# Antibody Fv edits against a LysR family transcriptional regulator

The target is a LysR family transcriptional regulator from Leuconostoc mesenteroides.

Target sequence: MEIKQLEYFVTAHNCGSLSKAAAKLFTTQPNVSRVIKLFEQELGSPLFERTSKGLKLTAYGKSIYSYAKKF

Starting Fv, numbered sequentially along each chain: VH: DVQLVESGGGLVQPGGSRKLSCAASGFTVSSYTMHWVRQAPEMGLEWVAYIERILGLIYYGDTVKGRFTISRDNPKNTLFLQMTSLRSEDTAMYYCARGMVGKGRAINAMDYWGQGTSVTVSS VL: NIMLTQSPSSLAVSAGERVTMSCKSTQSLYFDSYGRYRLAWYQQKPGQSPKLLIYWASTRDSGVPDRFTGSGSGTDFTLTINSVQPEDLAVYYCHQHDLYSTFGGGTKLEIK

This is the structural model for those sequences.
């Protein structure tokens, strides 16, 4: 696990969109998406729900977000 | 070469305490999600707890939350289950199991299991 | 919590017959980042610990005979044994892992 993965995950949730997170992180949306997908694969569970209405944390994502807020 | 050996079971009175151990060999415990799973006599499998391999976060099944504590001793390569406030429904065979990892990815199937250690809570 | 329901609870067949058993979940087990379903199957022979058969719904673990086939998608999954052998007498469990880990109630297979 890299600290970058946690930072991108937290930023994506706080911004509510991958595009806005990419802007804040000075990178591209595909890169943010890729970093988060690699983090999910390493953890073994999805962090976000796929919804038509936007980016929403899974139950597992909420648990990880609570941990990440401490750092 | 991978092996898991549980110990510490036995007879316990209701309300008592018991600490189970799982000695691992052939792999490093802290590199894998590690589980406790139990099976009451003539019943199905019930997941008890796990420690997640990346962040070390701990999760419990609803039936044991607040009474059981999972932990590990990385230098000794050993997983533990501290049980307190034991009840008759905690009577079971207790297994430790390893969460499968492939190419840095958590697959989360349990690829290795110990033989189990039996806990009997007499009423 | 995601719940898993297995059916039938038990069945008996003759050696050489084809067997199917079902596992249904209350939520999709699809993991988009992997492109796979987070479902596993285990075999538990009498007096033994469980043994992993299938992960990702359809991938056989190393050393598992090819008569065991996992299939399904979404919420509906099947374990098939194409030509049952006497040593296949066991209880079979499905399993999912998310925030919590969940097992189905099991399907007991007996050989006539």
């Amino acid at each position: 696990m890299e600290i970058k993965q946690l930072e991108y995950f937290v930023t994506a949730h706080n911004c509510g969109s991958l595009s806005k997170a990419a802007a804040k992180l000075f990178t591209t949306q595909p890169n943010v998406s890729r970093v988060i997908k690699l983090f999910e694969q390493e953890l073994g569970s999805p962090l976000f729900e796929r919804t038509s209405k936007g980016l929403k944390l899974t139950a597992y994502g909420k648990s990880i977000y609570s941990y990440a807020k401490k750092f | 070469d991978v092996q898991l050996v549980e110990s510490g079971g036995g007879l316990v009175q209701p309300g008592g305490s018991r600490k189970l151990s799982c000695a691992a060999s052939g792999f490093t415990v802290s590199s894998y999600t590690m589980h406790w799973v139990r099976q009451a006599p003539e019943m199905g499998l019930e997941w008890v707890a796990y420690i997640e391999r990346i962040l070390g976060l701990i999760y419990y099944g609803d039936t044991v939350k607040g009474r059981f504590t999972i932990s590990r001793d990385n230098p000794k390569n050993t997983l533990f289950l501290q049980m307190t406030s034991l009840r008759s429904e905690d009577t079971a065979m207790y297994y430790c199991a390893r969460g499968m990892v492939g190419k840095g990815r958590a697959i989360n199937a349990m690829d290795y299991w110990g033989q189990g250690t039996s806990v009997t809570v007499s009423s | 919590n995601i719940m898993l329901t297995q059916s039938p609870s038990s069945l008996a067949v003759s050696a050489g017959e084809r067997v199917t058993m079902s596992c249904k979940s209350t939520q999709s087990l699809y993991f988009d980042s992997y492109g796979r379903y987070r479902l596993a199957w285990y075999q538990q022979k009498p007096g033994q610990s469980p043994k992993l058969l299938i992960y990702w719904a359809s991938t056989r673990d190393s050393g598992v005979p090819d008569r065991f086939t996992g299939s399904g998608s979404g919420t509906d999954f099947t374990l098939t044994i194409n030509s049952v052998q006497p040593e296949d007498l066991a209880v079979y469990y499905c399993h999912q892992h998310d925030l919590y880990s969940t097992f189905g109630g099991g399907t007991k297979l007996e050989i006539k």

All structures and binding effects described here are predicted by computation rather than measured in a laboratory.

## The CDR3 loops

With VH arginine 105 to isoleucine, the binder is predicted to bind the target just as tightly. Arg105 both packs against target Gln41 and hydrogen-bonds to it, whereas isoleucine only packs. New packing of VH Asn108 on target Gly44 and VL Tyr34 on target Gln41 may offset the lost bond. The starting design remains the current lead.

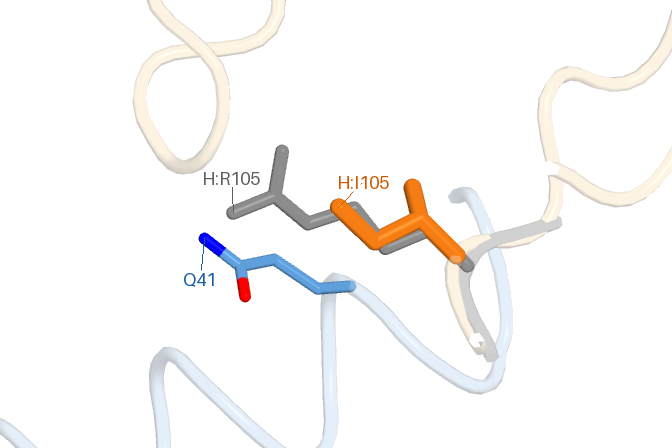
VH arginine 105 to isoleucine beside target Gln41, with the old side chain gray, the new one orange and target residues blue. In every panel, a dashed line is a polar contact in that particular model; the text goes by what most predictions agree on, which may be fewer bonds.

The mutant combining VH alanine 106 to serine, VL aspartate 98 to threonine and VL leucine 99 to phenylalanine is predicted to bind better. Ser106 keeps alanine's backbone hydrogen bond with target Gln41 and adds a bond to the target's Glu42 backbone, as its hydroxyl would allow. Asp98 only grazes the target, while Thr98 bonds through its backbone to target Ser45. The larger Phe99 extends leucine's packing on target Ala59 and Tyr60 to Ser63. VH Arg105 loses its bond to target Gln41. No single edit can take the credit, and all three pass into the current lead.

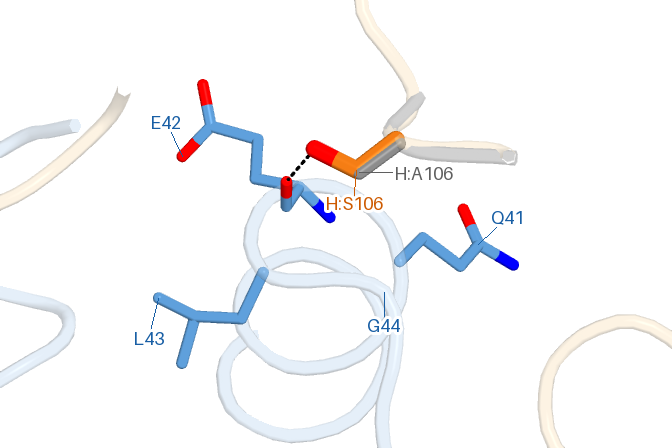
VH alanine 106 to serine, with target Gln41, Glu42, Leu43 and Gly44.

## Target Tyr67 and the Glu40–Pro46 stretch

If the binder undergoes VH leucine 57 to tryptophan, its complex with the target is expected to form far less readily. Leu57 packs against target Tyr67, and the mutant cannot be placed reliably on the target. The bulky indole may not fit where leucine does. The edit is dropped.

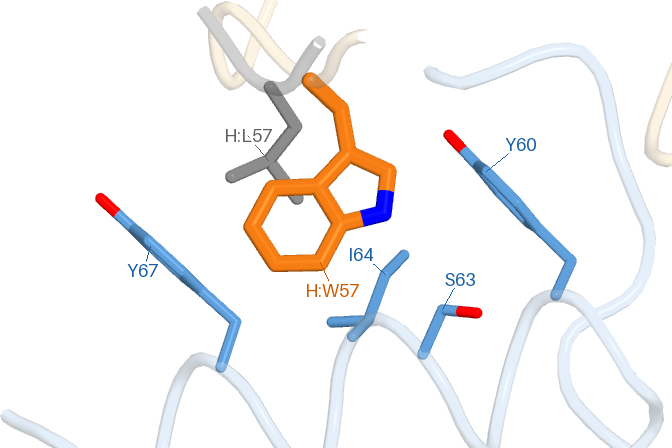
VH leucine 57 to tryptophan, with target Tyr60, Ser63, Ile64 and Tyr67.

Under VH leucine 55 to glutamate, VH serine 106 to alanine and VL arginine 38 to tyrosine, the modelled interface becomes far weaker. In the current lead, Leu55 packs on target Met1, Ile64 and Tyr67, Ser106 bonds to target Gln41 and Glu42, and Arg38 rests on target Pro46. No dependable binding arrangement emerges for the mutant. A charge in Leu55's hydrophobic patch is a plausible cause, but the edits are not separated, and none is kept.

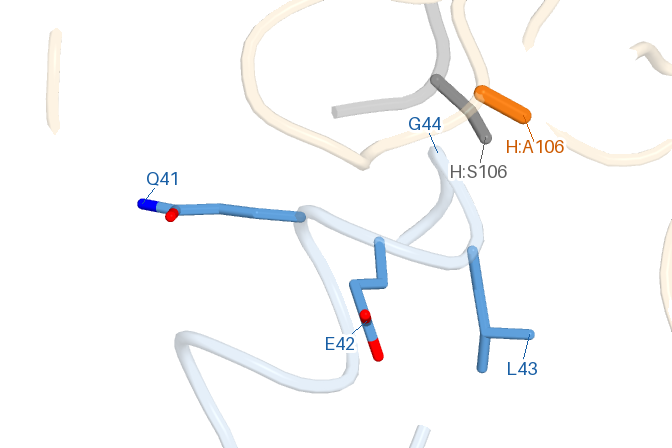
VH serine 106 to alanine, with the mutant laid onto the earlier design's pose and target Gln41, Glu42, Leu43 and Gly44 drawn.

With VH glycine 104 to tyrosine, predicted binding is about as tight as before. Glycine only brushes target Glu42, and tyrosine does little more at target Gln41 and Glu42, while VH Leu55 loses contact with target Met1. The ring seems to find no surface to use, and the current lead stands.

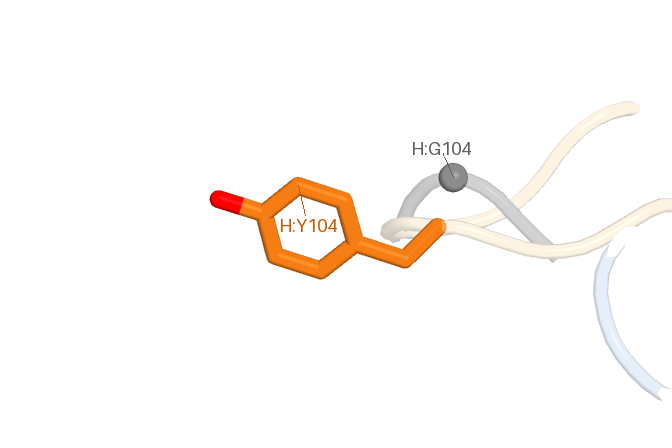
VH glycine 104 to tyrosine, with no target residue near enough to be drawn.

The VL phenylalanine 31 to arginine mutant is predicted to bind far worse. Phe31 lies across target Glu40, Gly44, Ser45 and Pro46, and with arginine the position of the Fv becomes uncertain. A flexible, charged side chain probably cannot replace a flat ring on this loop, even with a glutamate nearby. Phe31 stays.

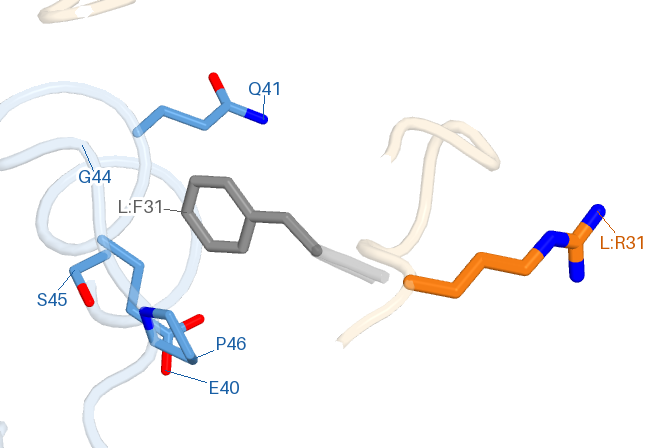
VL phenylalanine 31 to arginine, with target Glu40, Gln41, Gly44, Ser45 and Pro46.

If VH arginine 53 is changed to threonine, the complex is predicted to form far less readily. Arg53 makes only marginal contact with target Glu42 in the current lead, and threonine makes no lasting contact. VH Ser106 loses its bond to the target's Glu42 backbone, while VH Arg105 gains a bond and VL Tyr34 gains packing at target Gln41. These shifts do not explain so large a loss, though arginine's charge may complement the acidic target residues nearby. The edit is not kept.

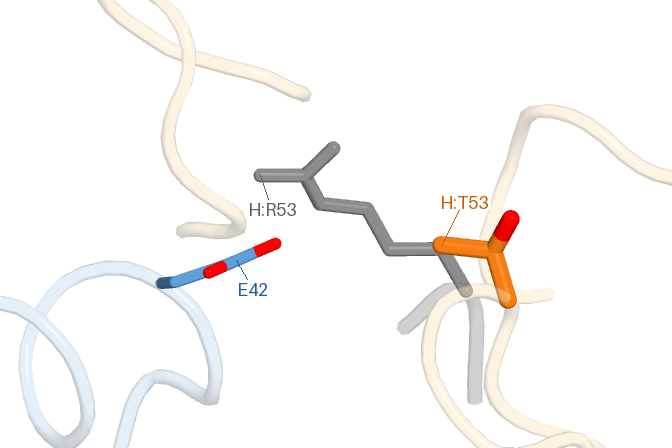
VH arginine 53 to threonine, beside target Glu42.

Under VL phenylalanine 31 to valine, the computed interface becomes weaker. Valine retains only target Pro46 from the surface that the ring covers. VL Arg38 also leaves that proline, although VL Tyr34 gains packing on target Gln41. Taken with the arginine mutant, this suggests that the site needs a broad nonpolar face, and Phe31 is retained.

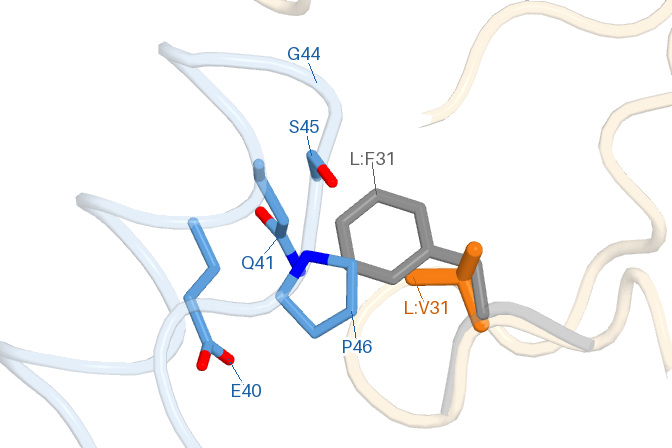
VL phenylalanine 31 to valine, with target Glu40, Gln41, Gly44, Ser45 and Pro46.

## CDR-H2 and CDR-L3

With VH glutamate 52 to lysine, VH tyrosine 59 to aspartate and VL phenylalanine 99 to leucine, the binder is predicted to bind far less tightly. Lys52 packs on target Leu43 and bonds to its backbone, where glutamate hardly reaches. Asp59 loses tyrosine's packing and hydrogen bond at target Ser63, and Leu99 trades target Ala59 and Ser63 for Ser45 while keeping Tyr60.

VH Arg53 gains a salt bridge with target Glu42, and VH Ile54 and Leu55 reach target Phe39. However, VH Leu55 leaves target Met1 and Ile64, and VH Arg105 stops packing on target Gln41. The loosened hold on the target's Ala59–Tyr67 helix may outweigh the gains. All three edits are dropped.

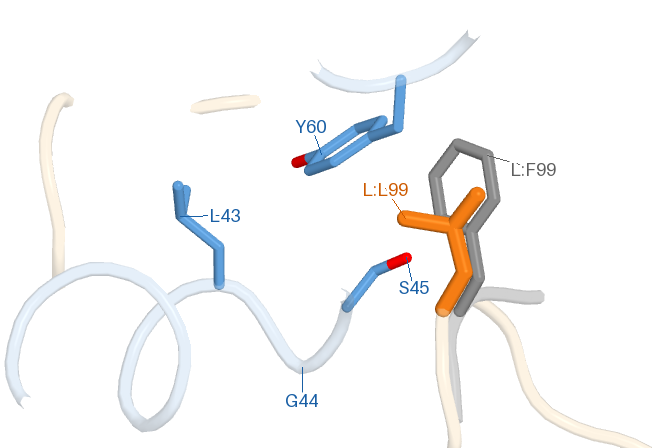
VL phenylalanine 99 to leucine, with the old binder laid onto the new pose and target Leu43, Gly44, Ser45 and Tyr60 drawn.

The mutant with VH isoleucine 54 to leucine and VL threonine 98 to histidine is expected to bind worse. Leu54 keeps target Met1, Glu42 and Leu43 and adds Phe39, while His98 keeps the backbone bond to target Ser45 and adds packing on Pro46. New polar contacts also link VH Arg105 to target Gln41, VL Asp32 to target Lys37, and VL Arg38 to the target's Gly44 backbone.

Packing is lost between VH Leu55 and target Met1, VL Arg38 and target Pro46, and VL Phe99 and target Ala59. The contacts do not clearly account for the decline, and neither edit is kept.

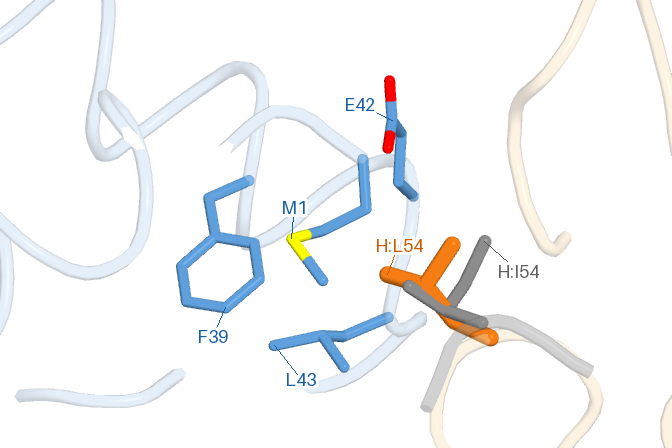
VH isoleucine 54 to leucine, with target Met1, Phe39, Glu42 and Leu43.

If the binder undergoes VH leucine 55 to valine, the modelled complex forms far less readily. Valine still meets target Met1 and Tyr67 but misses Ile64. VH Leu57 shifts from target Tyr67 to Ser63 and Ile64, and VH Tyr59 stops packing on target Ser63. The patch seems to need leucine's reach as well as its hydrophobicity, so Leu55 stays.

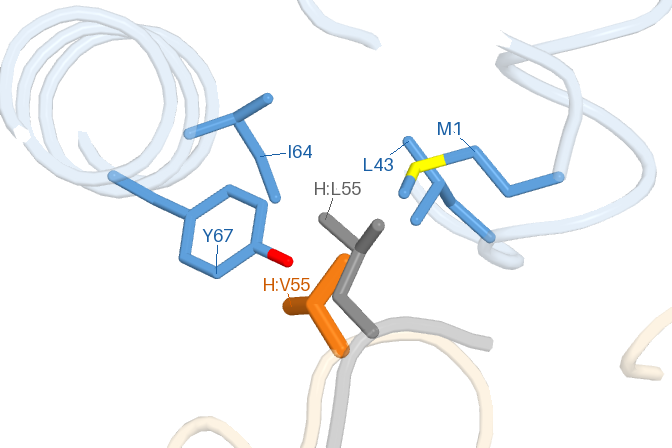
VH leucine 55 to valine, with target Met1, Leu43, Ile64 and Tyr67.

## CDR-L1 and the CDR3 loops

Under VH arginine 105 to isoleucine and VL tyrosine 34 to asparagine, the predicted interface becomes stronger. Ile105 packs on target Gln41 as arginine does, and Asn34 gives up tyrosine's faint contact there. VL Tyr30 now packs on target Arg50 and VL Arg38 on target Ser45. VL Phe31 leaves target Glu40, and VL Ser33 loses its bonds to target Glu40 and Gln41.

The smaller Asn34 may let CDR-L1 settle differently. Ile105 alone is neutral in the starting design, but that background differs, so the credit cannot be assigned firmly. Both edits join the current lead.

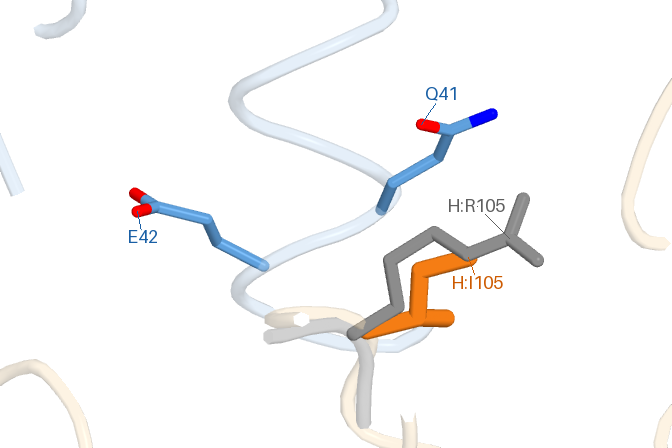
VH arginine 105 to isoleucine, with target Gln41 and Glu42.

With VL arginine 38 to leucine, the binder is predicted to bind more tightly. Arginine packs on target Ser45 and Pro46, and leucine on Ser45 alone, while VH Asn108 gains a hydrogen bond to the target's Leu43 backbone. A compact, neutral side chain may sit more easily against this uncharged loop. The mutant becomes the current lead.

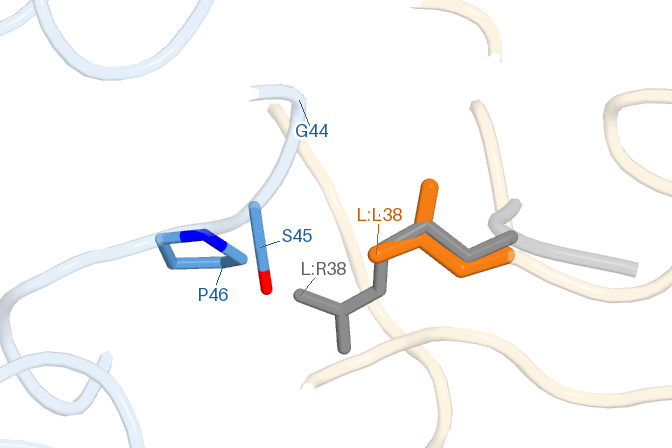
VL arginine 38 to leucine, with target Gly44, Ser45 and Pro46.

The VL phenylalanine 99 to alanine mutant is computed to bind worse. Alanine still touches target Ala59 and Tyr60 but, like the original leucine, does not reach Ser63. This isolated edit suggests that the ring's coverage of the helix matters, and Phe99 stays.

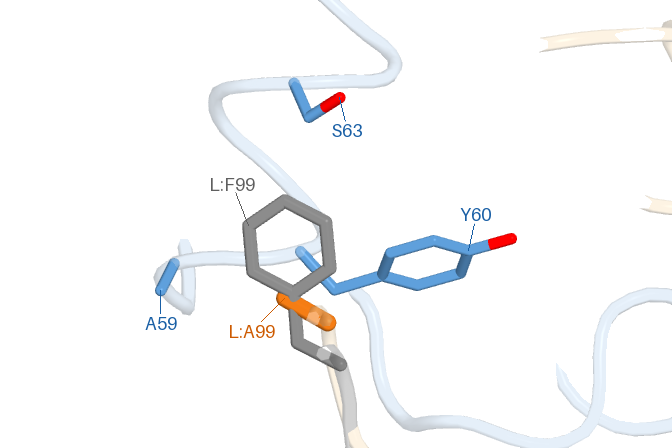
VL phenylalanine 99 to alanine, with target Ala59, Tyr60 and Ser63.

If VH isoleucine 105 is changed to valine, the complex is expected to form about as readily. Both side chains pack on target Gln41, so the extra carbon seems to add little. The current lead keeps Ile105.

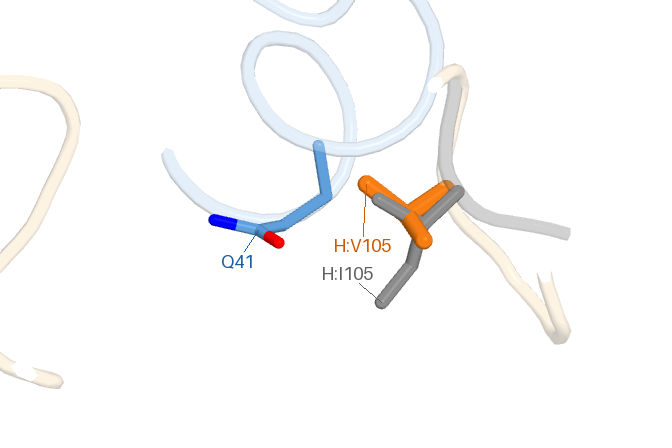
VH isoleucine 105 to valine, beside target Gln41.

## The whole interface

The best design carries VH Ile105 and Ser106 with VL Asn34, Leu38, Thr98 and Phe99. It is predicted to bind far better than the starting Fv, and its interface is modelled with confidence.

Final sequence: VH: DVQLVESGGGLVQPGGSRKLSCAASGFTVSSYTMHWVRQAPEMGLEWVAYIERILGLIYYGDTVKGRFTISRDNPKNTLFLQMTSLRSEDTAMYYCARGMVGKGISINAMDYWGQGTSVTVSS VL: NIMLTQSPSSLAVSAGERVTMSCKSTQSLYFDSNGRYLLAWYQQKPGQSPKLLIYWASTRDSGVPDRFTGSGSGTDFTLTINSVQPEDLAVYYCHQHTFYSTFGGGTKLEIK

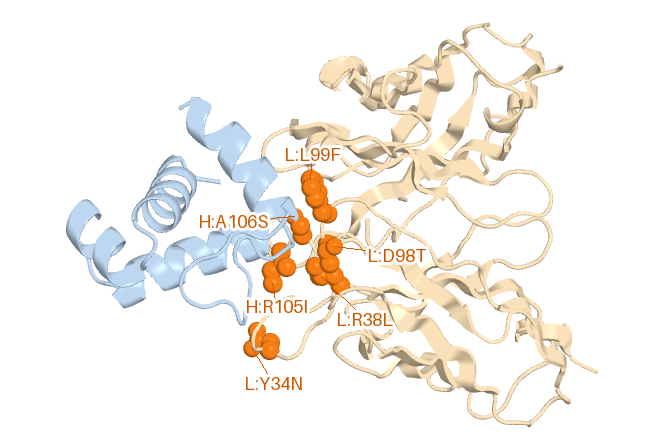
The final complex, with the target pale blue, the binder pale orange and side chains that differ from the start as orange spheres.

On the target's Ala59–Tyr67 helix and nearby Met1, the predictions favor closely fitted hydrophobic packing: leucines at VH 55 and 57 and phenylalanine at VL 99. VH Ile54 packs alongside, and VH Tyr59 offers target Ser63 both a ring and a hydroxyl, although neither is tested alone.

Along target Glu40–Pro46, they favor phenylalanine at VL 31 and neutral leucine at VL 38, with hydrogen bonds involving backbone atoms supplied by VH Ser106, VH Asn108 and VL Thr98. Arginine is preferred at VH 53 despite its sparse contact. VH 104 and 105 tolerate the changes tried, and VL 34 needs no lasting contact of its own.

The predictions argue against shrinking VH 55, VL 31 or VL 99, placing tryptophan at VH 57, or putting a charge at VL 31. Acidic residues at VH 55 and 59 are also suspect, though they appear only alongside other edits.